# Fitting a nanobody to bacterial serine acetyltransferase

How can a binder hold on to a surface made of loops? This site on bacterial serine acetyltransferase mixes prolines and glycines, which offer mainly shape and exposed backbone, with charged groups that give up their water only at a cost.

Target sequence: MVESITKPIVSATEADWSREKPSNWWEPSRQLLKSIRNYQKWQQQGGIFGYFLCRWNIIQYRFWSVVTATDIPLNCQIQGGLVLPHPNGIVIHPSASIGPNCMIFQQVTIVADVKIGGHVDIGAGAKIIRSVTIGDHALIGANAVVICDVPPGATAVGIPAKIIEKKTPKV

Starting nanobody sequence: QVQLAESGGGLVQPGGSLRLSCSASGGISSLSWVGWYRQAPGKQRELVASIWLDSDGKTNYADSVKGRFTISRDNVEKRVYLEMNNLKPEDTAVYYCNAYRGRDSYWGQGTQVTVSS

Predicted complex (target, then binder):
Amino acid sequence: MVESITKPIVSATEADWSREKPSNWWEPSRQLLKSIRNYQKWQQQGGIFGYFLCRWNIIQYRFWSVVTATDIPLNCQIQGGLVLPHPNGIVIHPSASIGPNCMIFQQVTIVADVKIGGHVDIGAGAKIIRSVTIGDHALIGANAVVICDVPPGATAVGIPAKIIEKKTPKV
Amino acid sequence: QVQLAESGGGLVQPGGSLRLSCSASGGISSLSWVGWYRQAPGKQRELVASIWLDSDGKTNYADSVKGRFTISRDNVEKRVYLEMNNLKPEDTAVYYCNAYRGRDSYWGQGTQVTVSS
């Protein structure tokens, strides 16, 4: 082998929380996620301080939701490491579950009871409009309309989305 | 490196039944997902049934085969089966077993199913 061109493998099971950490105040998508994570943390703590910190984070959440034009509910089931490069127009139902280290682009819609694994990249405009399971390491193409399960590692594209067939020597 | 082998294909009359089997070198315990595809002459390959092996065993079926085909796993024999009942001439195709282990996708050689009177 003359040269190995490999990219670091993003984990589907171990959240990389640094992906969500804002480096400055004006990183709206990361600030939105921070407000959601803090709300969920303080909601579980309870007590009088937990109550006031929850309310503070609700205020932050409302502000950043307007700035980002994003509809991700405070009670979402999204594991850590989520990256929203362009958050505007994202709508996620609270019953959807999303594994660690996913990337979701603008104008993506995720409906009720969708189960998304870890390290799933969802292209701009994709519509996941049935209660489906999307496996770890899957890629969802831009503007894809997903109405069936996507196997782990598979790429789904089109309207309706179909798995891109990889050519092999024997199949 | 996983090698898949299909078996159980053949010629059957309309309304008949067949059971396809998919086995993997080293067993199926390392696989996360198995699907059965079919490709009729002049048609694109289509997914007809799938099963998740690393979770609650969720199964999915194409609308054209729902109610007639059943996918299942056998942990004892370490195989994945496709039970095909009430077969129709339009089910005539080469059937392929496809499996994933992590990001790696593996395909079998295919088995011919012919439904003809």
């Amino acid at each position: 082998m003359v040269e190995s061109i490999t990219k670091p493998i993003v984990s589907a099971t171990e959240a990389d929380w640094s992906r969500e950490k804002p480096s400055n105040w004006w990183e709206p998508s990361r600030q939105l996620l921070k407000s959601i994570r803090n709300y969920q943390k303080w909601q579980q703590q309870g007590g009088i301080f937990g109550y006031f910190l929850c309310r503070w984070n609700i205020i932050q959440y409302r502000f950043w939701s307007v700035v980002t034009a994003t509809d991700i509910p405070l009670n979402c089931q999204i594991q850590g490491g989520l990256v929203l490069p362009h958050p505007n127009g994202i709508v996620i139902h609270p019953s959807a579950s999303i594994g660690p280290n996913c990337m979701i682009f603008q104008q993506v819609t995720i409906v009720a009871d969708v189960k998304i694994g870890g390290h799933v990249d969802i292209g701009a405009g994709a519509k996941i409009i049935r209660s489906v399971t999307i496996g770890d390491h899957a890629l969802i193409g831009a503007n894809a309309v997903v109405i069936c399960d996507v196997p782990p590692g598979a790429t789904a594209v089109g309207i309706p989305a179909k798995i891109i067939e990889k050519k092999t020597p024997k199949v | 490196q996983v090698q898949l082998a299909e078996s159980g294909g053949g010629l059957v009359q309309p309304g008949g039944s067949l059971r396809l089997s998919c086995s993997a070198s080293g067993g199926i315990s390392s696989l996360s997902w198995v699907g059965w595809y079919r490709q009729a002459p002049g048609k694109q390959r289509e997914l007809v049934a799938s099963i998740w092996l690393d979770s609650d065993g969720k199964t999915n079926y194409a609308d054209s085969v729902k109610g007639r085909f059943t996918i299942s796993r056998d942990n004892v024999e370490k195989r994945v089966y496709l039970e095909m009942n009430n077969l129709k001439p339009e089910d005539t195709a080469v059937y392929y077993c496809n499996a994933y282990r992590g990001r790696d996708s593996y395909w079998g050689q295919g088995t011919q199913v012919t439904v003809s009177s």

Numbering runs sequentially along each chain, without an antibody scheme. All structures and binding effects here are model predictions, and experiments might show otherwise.

At the start, the binder's Trp33, Trp52 and Tyr100 surround the target's Pro151 and Pro152. Binder residues Trp52, Lys58 and Asn60 meet target Asp149, while Arg45 pairs with target Glu165 and Arg103 rests against target His137.

## 1. What does p.Lys58Ser do in CDR2?

The variant is predicted to bind worse. Lys58 forms a salt bridge with the target's Asp149, and with serine the model cannot place the binder reliably. A short, neutral side chain probably cannot replace that charge pairing.

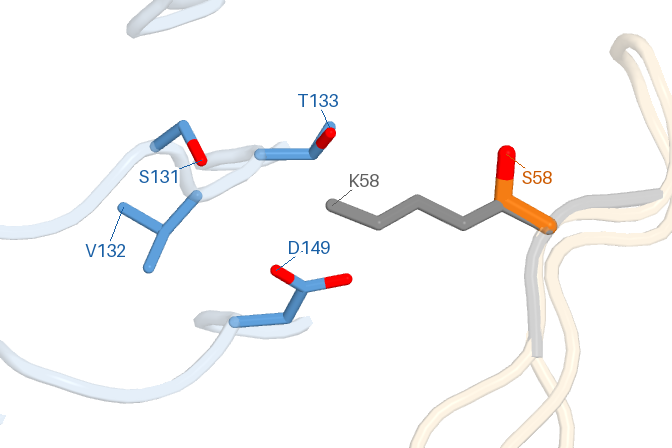
p.Lys58Ser laid onto the earlier pose near target Thr133 and Asp149, with the old side chain gray, the new one orange and target residues blue. Throughout, dashed lines are the polar contacts of just the one model drawn; the text follows the consensus of the predictions, so the two can differ.

## 2. How do p.Trp33Val and p.Arg103Val fare together?

Computed binding goes down. Trp33 in CDR1 lies against the target's two prolines and Arg103 in CDR3 against its His137, but the double variant has no dependable placement. Valine offers less surface at both positions, though either change could be responsible.

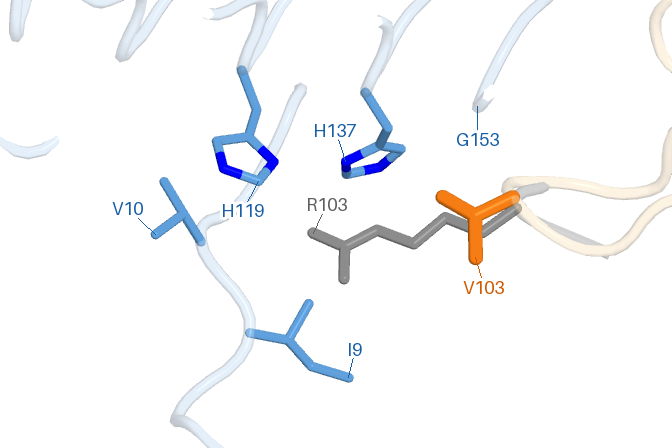
p.Arg103Val laid onto the earlier pose, with target His119, His137 and Gly153.

## 3. What follows from p.Asp56Glu with p.Arg103Ala?

This pair is predicted to bind better, and both changes enter the best design so far. Asp56 in CDR2 has no stable partner, whereas the longer glutamate just reaches the target's oppositely charged Lys115. Position 103 trades its contact with target His137 for a backbone hydrogen bond to target Lys166. The gain cannot be assigned to either change alone.

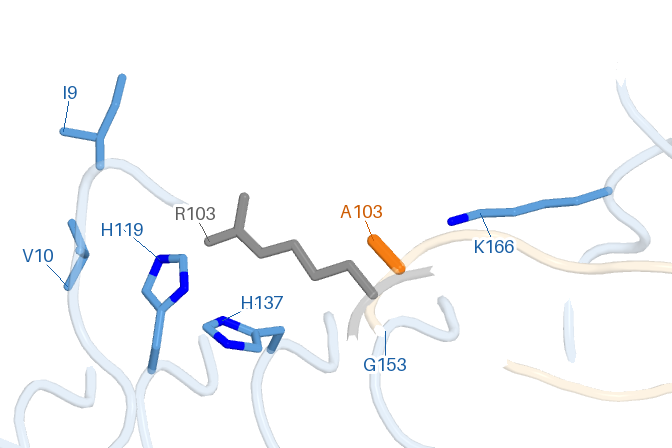
p.Arg103Ala, with target His137, Gly153 and Lys166.

## 4. What is the effect of p.Ser105Asp in CDR3?

It lowers computed binding. Ser105 sits against the target's Lys166, which aspartate only grazes. Opposite charges might seem a natural match, but no salt bridge forms, so the change may sacrifice a close fit for nothing.

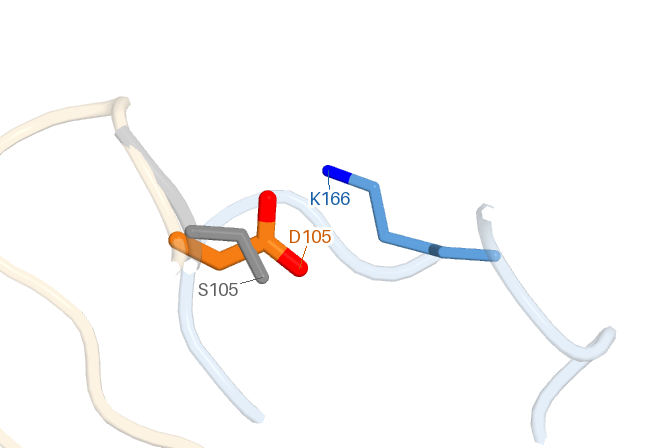
p.Ser105Asp beside target Lys166, with the old binder laid onto the new pose.

## 5. What happens with p.Gly102Val?

The design is predicted to bind far worse. Gly102 in CDR3 only brushes the target's Pro152 and Gly153, yet the valine variant has no reliable pose. Such light contact explains little; the loop may need a backbone shape that glycine adopts most easily.

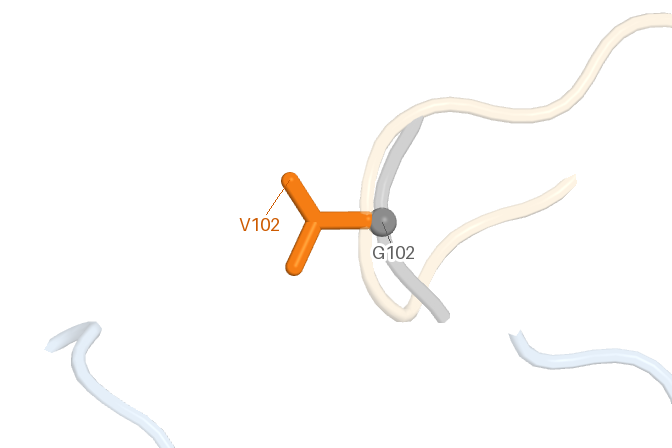
p.Gly102Val laid onto the earlier pose, with no target residue near enough to draw.

## 6. And with p.Gly102Ser plus p.Ala103Ile?

Computed binding drops sharply. The placement becomes uncertain, leaving no support for the light contacts of position 102 or the hydrogen bond from 103 to target Lys166. A need for glycine would fit both this trial and the previous one, but the branched isoleucine could also contribute.

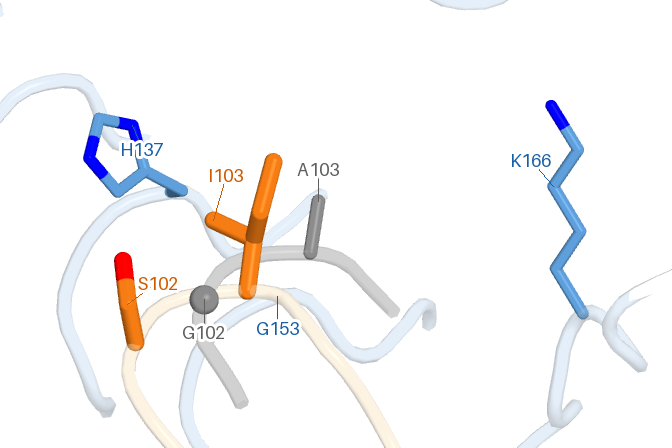
p.Gly102Ser and p.Ala103Ile, with target His137, Gly153 and Lys166.

## 7. How does p.Trp33Ala perform alongside p.Ala103Ser?

The combination is predicted to bind much worse, and it has no trustworthy pose. Alanine removes the broad ring that covers target Pro151 and Pro152, while serine could in principle keep the backbone bond to target Lys166. That makes the lost tryptophan the likelier cause, without isolating it.

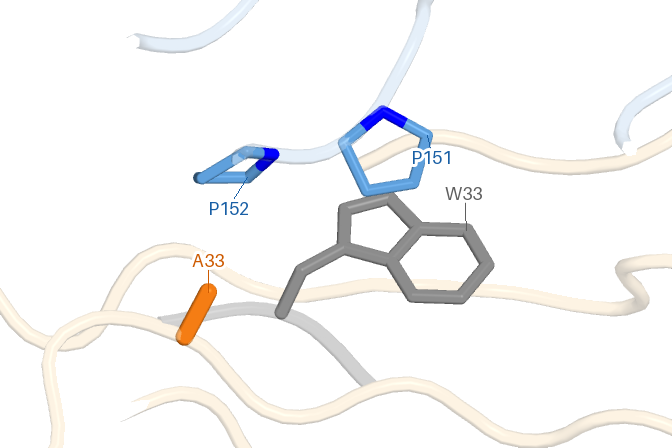
p.Trp33Ala, with target Pro151 and Pro152.

## 8. What does p.Ser32Arg do in CDR1?

Computed binding falls steeply. Ser32 lightly touches the target's Pro152, and with arginine no convincing arrangement emerges. Although target Asp136 offers a negative charge nearby, the long side chain may crowd the edge of the proline patch.

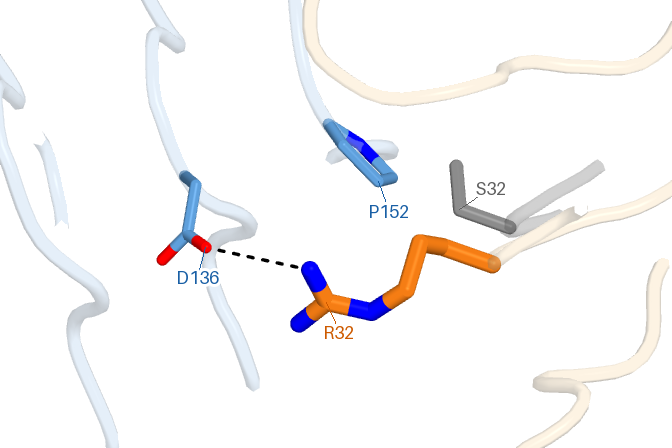
p.Ser32Arg, with target Asp136 and Pro152.

## 9. What comes of pairing p.Trp33Ala with p.Ser105Glu?

This variant is predicted to bind far worse. The changes affect Trp33's cover of the target prolines and Ser105's fit against target Lys166, and the model finds no firm placement. Both are suspects, since earlier variants without the tryptophan or with an acid at 105 also lose ground.

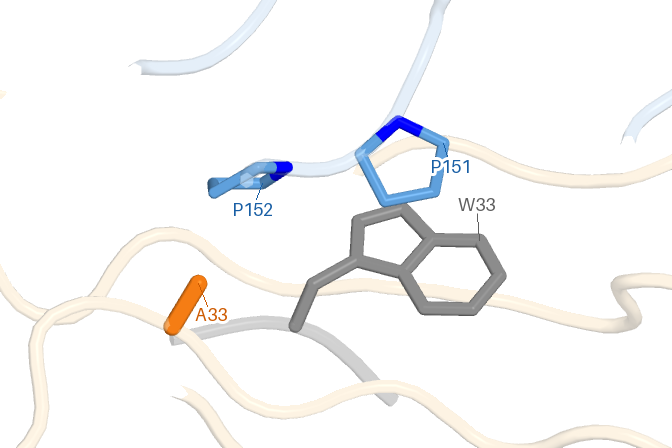
p.Trp33Ala beside target Pro151 and Pro152.

## 10. How does p.Ala103Lys affect the design?

Computed binding goes up, and lysine joins the best design so far. It keeps alanine's backbone hydrogen bond to target Lys166 and restores the contact with target His137 that arginine made at the start. The binder's Trp107 also settles against target Glu165. The flexible lysine plausibly helps by allowing both contacts at position 103 at once.

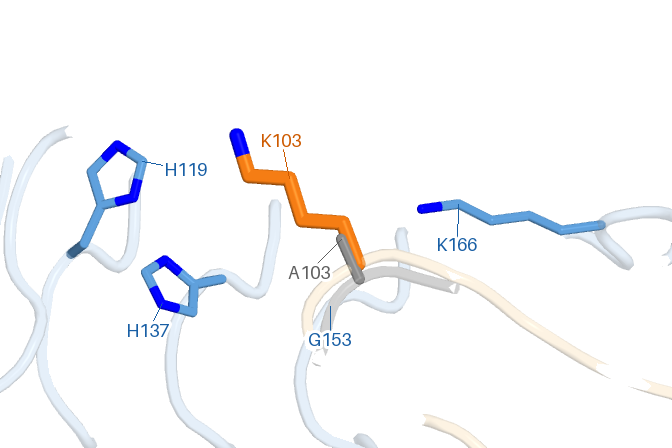
p.Ala103Lys, with target His119, His137 and Lys166.

## 11. What happens when p.Tyr100Arg is made in CDR3?

The design is predicted to bind far better, so this change is carried forward. Tyr100 lies along the target from Pro151 to Ala154. Arginine keeps the two proline contacts and adds a hydrogen bond to the backbone of Pro152 and a salt bridge with target Glu165. Its hydrocarbon stem and charged tip appear to suit this mixed surface.

The binder's framework Tyr37 also gains a hydrogen bond to Glu165. In exchange, binder Arg45 loses its salt bridge there, Trp52 leaves target Pro151, and Lys103 loses its bond to target Lys166.

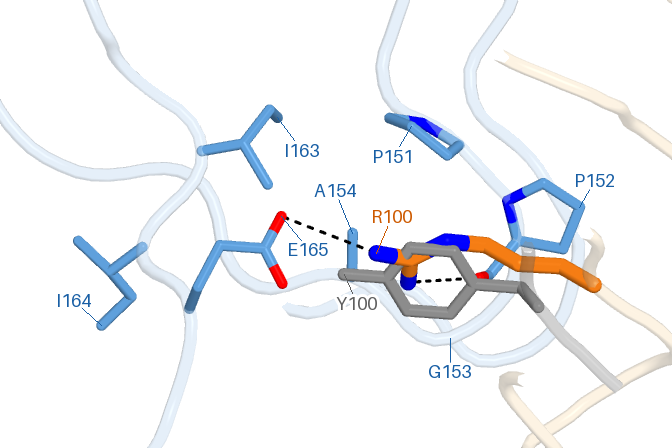
p.Tyr100Arg, with target Pro151, Pro152, Ala154 and Glu165.

## 12. What about p.Arg100Val at the same position?

Computed binding goes down by a large margin. Of arginine's contacts, valine retains only the packing against target Pro152, and the binder's Trp52 also slips off target Val150. A small hydrophobic group seems to lack the reach and polar tip that this spot rewards.

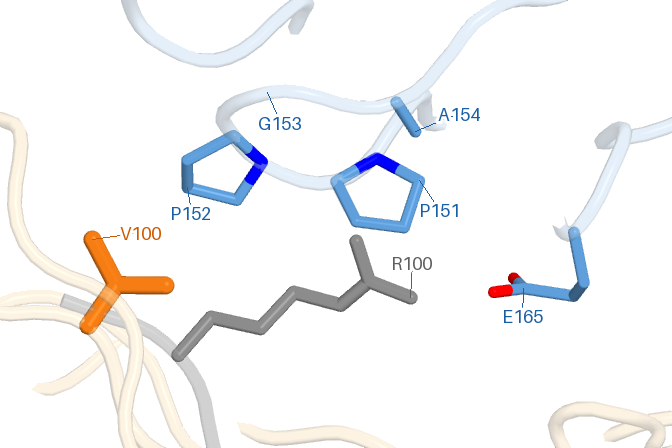
p.Arg100Val, with target Pro151, Pro152 and Glu165.

## 13. How do p.Ser32Asp and p.Trp33Tyr act together?

They yield a design predicted to bind much worse, with no reliable pose. Both original residues touch target Pro152, and Trp33 also covers Pro151. Tyrosine may be too small a substitute, or aspartate may be unwelcome near target Asp136; this trial cannot separate the two.

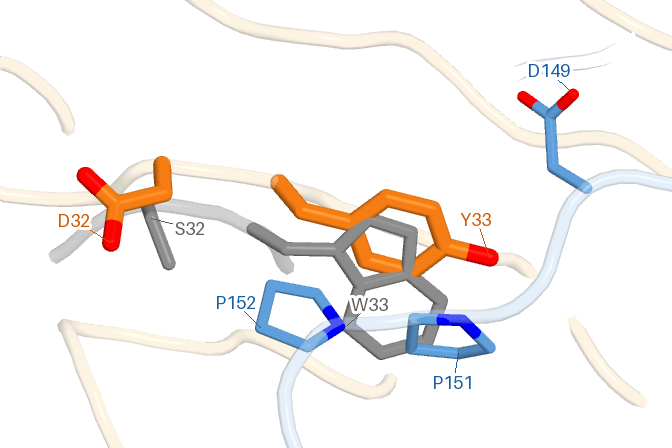
p.Ser32Asp and p.Trp33Tyr, with target Asp149, Pro151 and Pro152.

## 14. What is the result of p.Trp52Ser in CDR2?

Computed binding plunges. Trp52 spans target Thr133, Gly135, Val150 and Pro152 and hydrogen-bonds to Asp149, while the serine variant cannot be placed with confidence. Serine probably cannot match a large ring that supplies both packing surface and a hydrogen-bond donor.

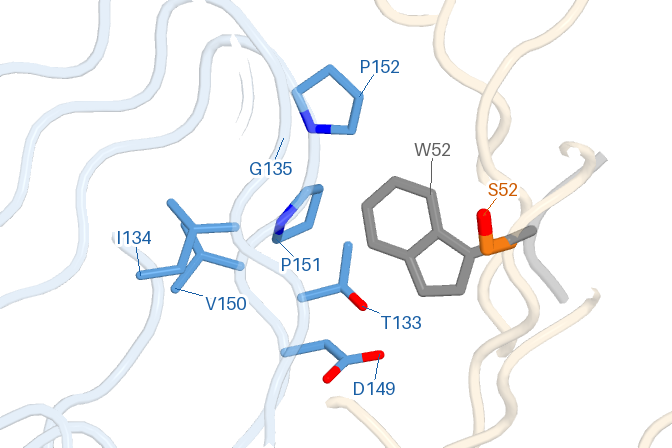
p.Trp52Ser, with target Thr133, Gly135, Asp149, Val150 and Pro152.

## 15. What does the charge reversal p.Asp104Lys do?

Computed binding stays about the same, and the change is not kept. Neither side chain at this CDR3 position holds a lasting contact with the target, which likely explains the tolerance. The binder's Trp52 regains target Pro151 without any clear benefit.

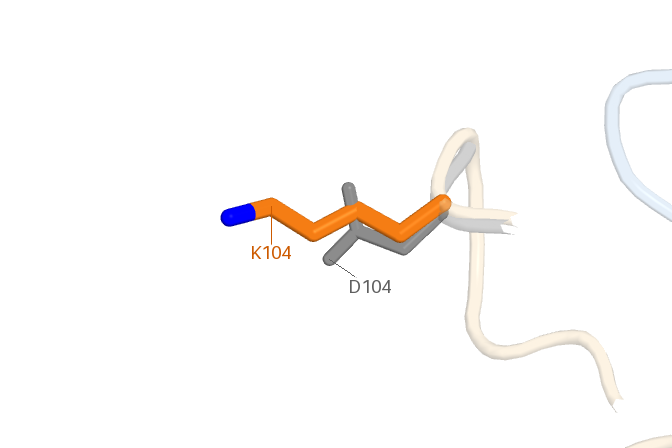
p.Asp104Lys, with no target residue within drawing distance.

## 16. How does the design respond to p.Lys58Val?

It is predicted to bind far worse. Lys58 by now hydrogen-bonds to target Thr133 as well as pairing with Asp149, and valine leaves the pose unresolved. Since polar serine also falls short, length and positive charge seem to be what count.

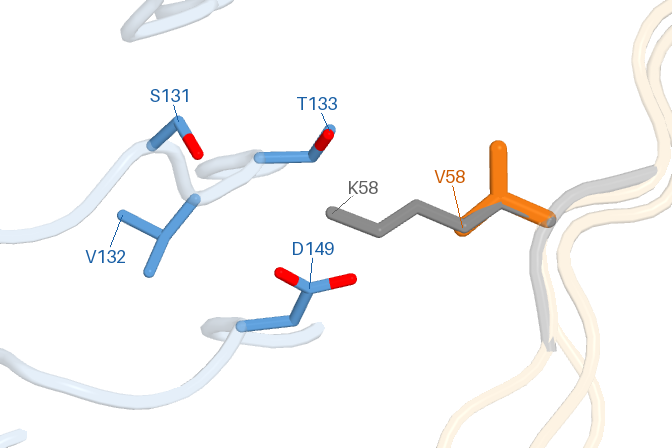
p.Lys58Val laid onto the earlier pose, with target Thr133 and Asp149.

## 17. What does p.Ser29Asp do in CDR1?

The variant is predicted to bind about as well as before, and serine stays. Neither residue engages the target consistently, so the added charge presumably faces water.

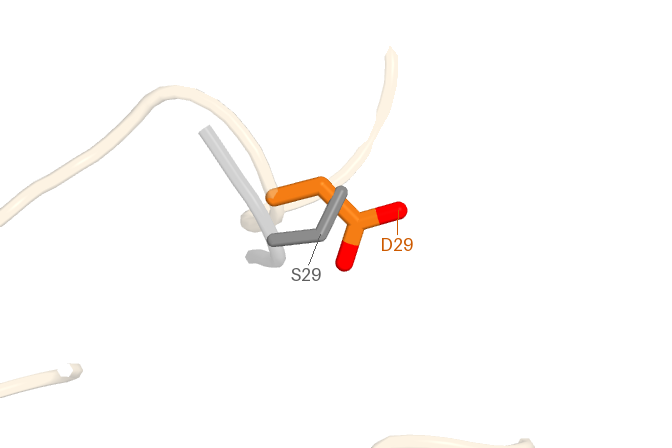
p.Ser29Asp, with no target residue close enough to show.

## What does this target want from a binder?

The best design overall comes from trial 11 and differs from the start by p.Asp56Glu, p.Tyr100Arg and p.Arg103Lys. It is predicted to bind far better than the starting nanobody, with a confidently modelled interface.

Final sequence: QVQLAESGGGLVQPGGSLRLSCSASGGISSLSWVGWYRQAPGKQRELVASIWLDSEGKTNYADSVKGRFTISRDNVEKRVYLEMNNLKPEDTAVYYCNARRGKDSYWGQGTQVTVSS

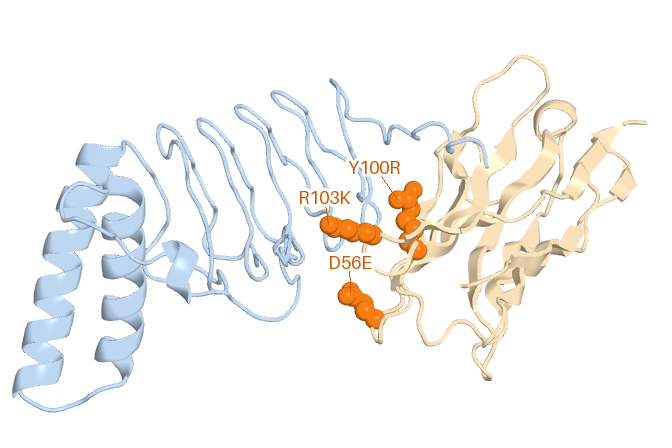
The whole final complex, with the target pale blue, the binder pale orange and side chains that differ from the start as orange spheres.

The predictions favor broad aromatic cover of the target's proline loop, from Trp52 and probably Trp33, although the latter is never changed alone. Around that core they favor long, positively charged side chains that reach the target's acids: Lys58 for Asp149, supported by Asn60, and Arg100 for Glu165, supported by Tyr37. At the edges, binder Lys103 rests on target His137, and binder Glu56 forms a salt bridge with target Lys115.

Positions 29 and 104 tolerate the charges tried there but gain nothing from them. The predictions argue against shrinking the side chains at 33, 52, 58 or 100, replacing Gly102, or putting a charged residue in place of Ser32 or an acid in place of Ser105.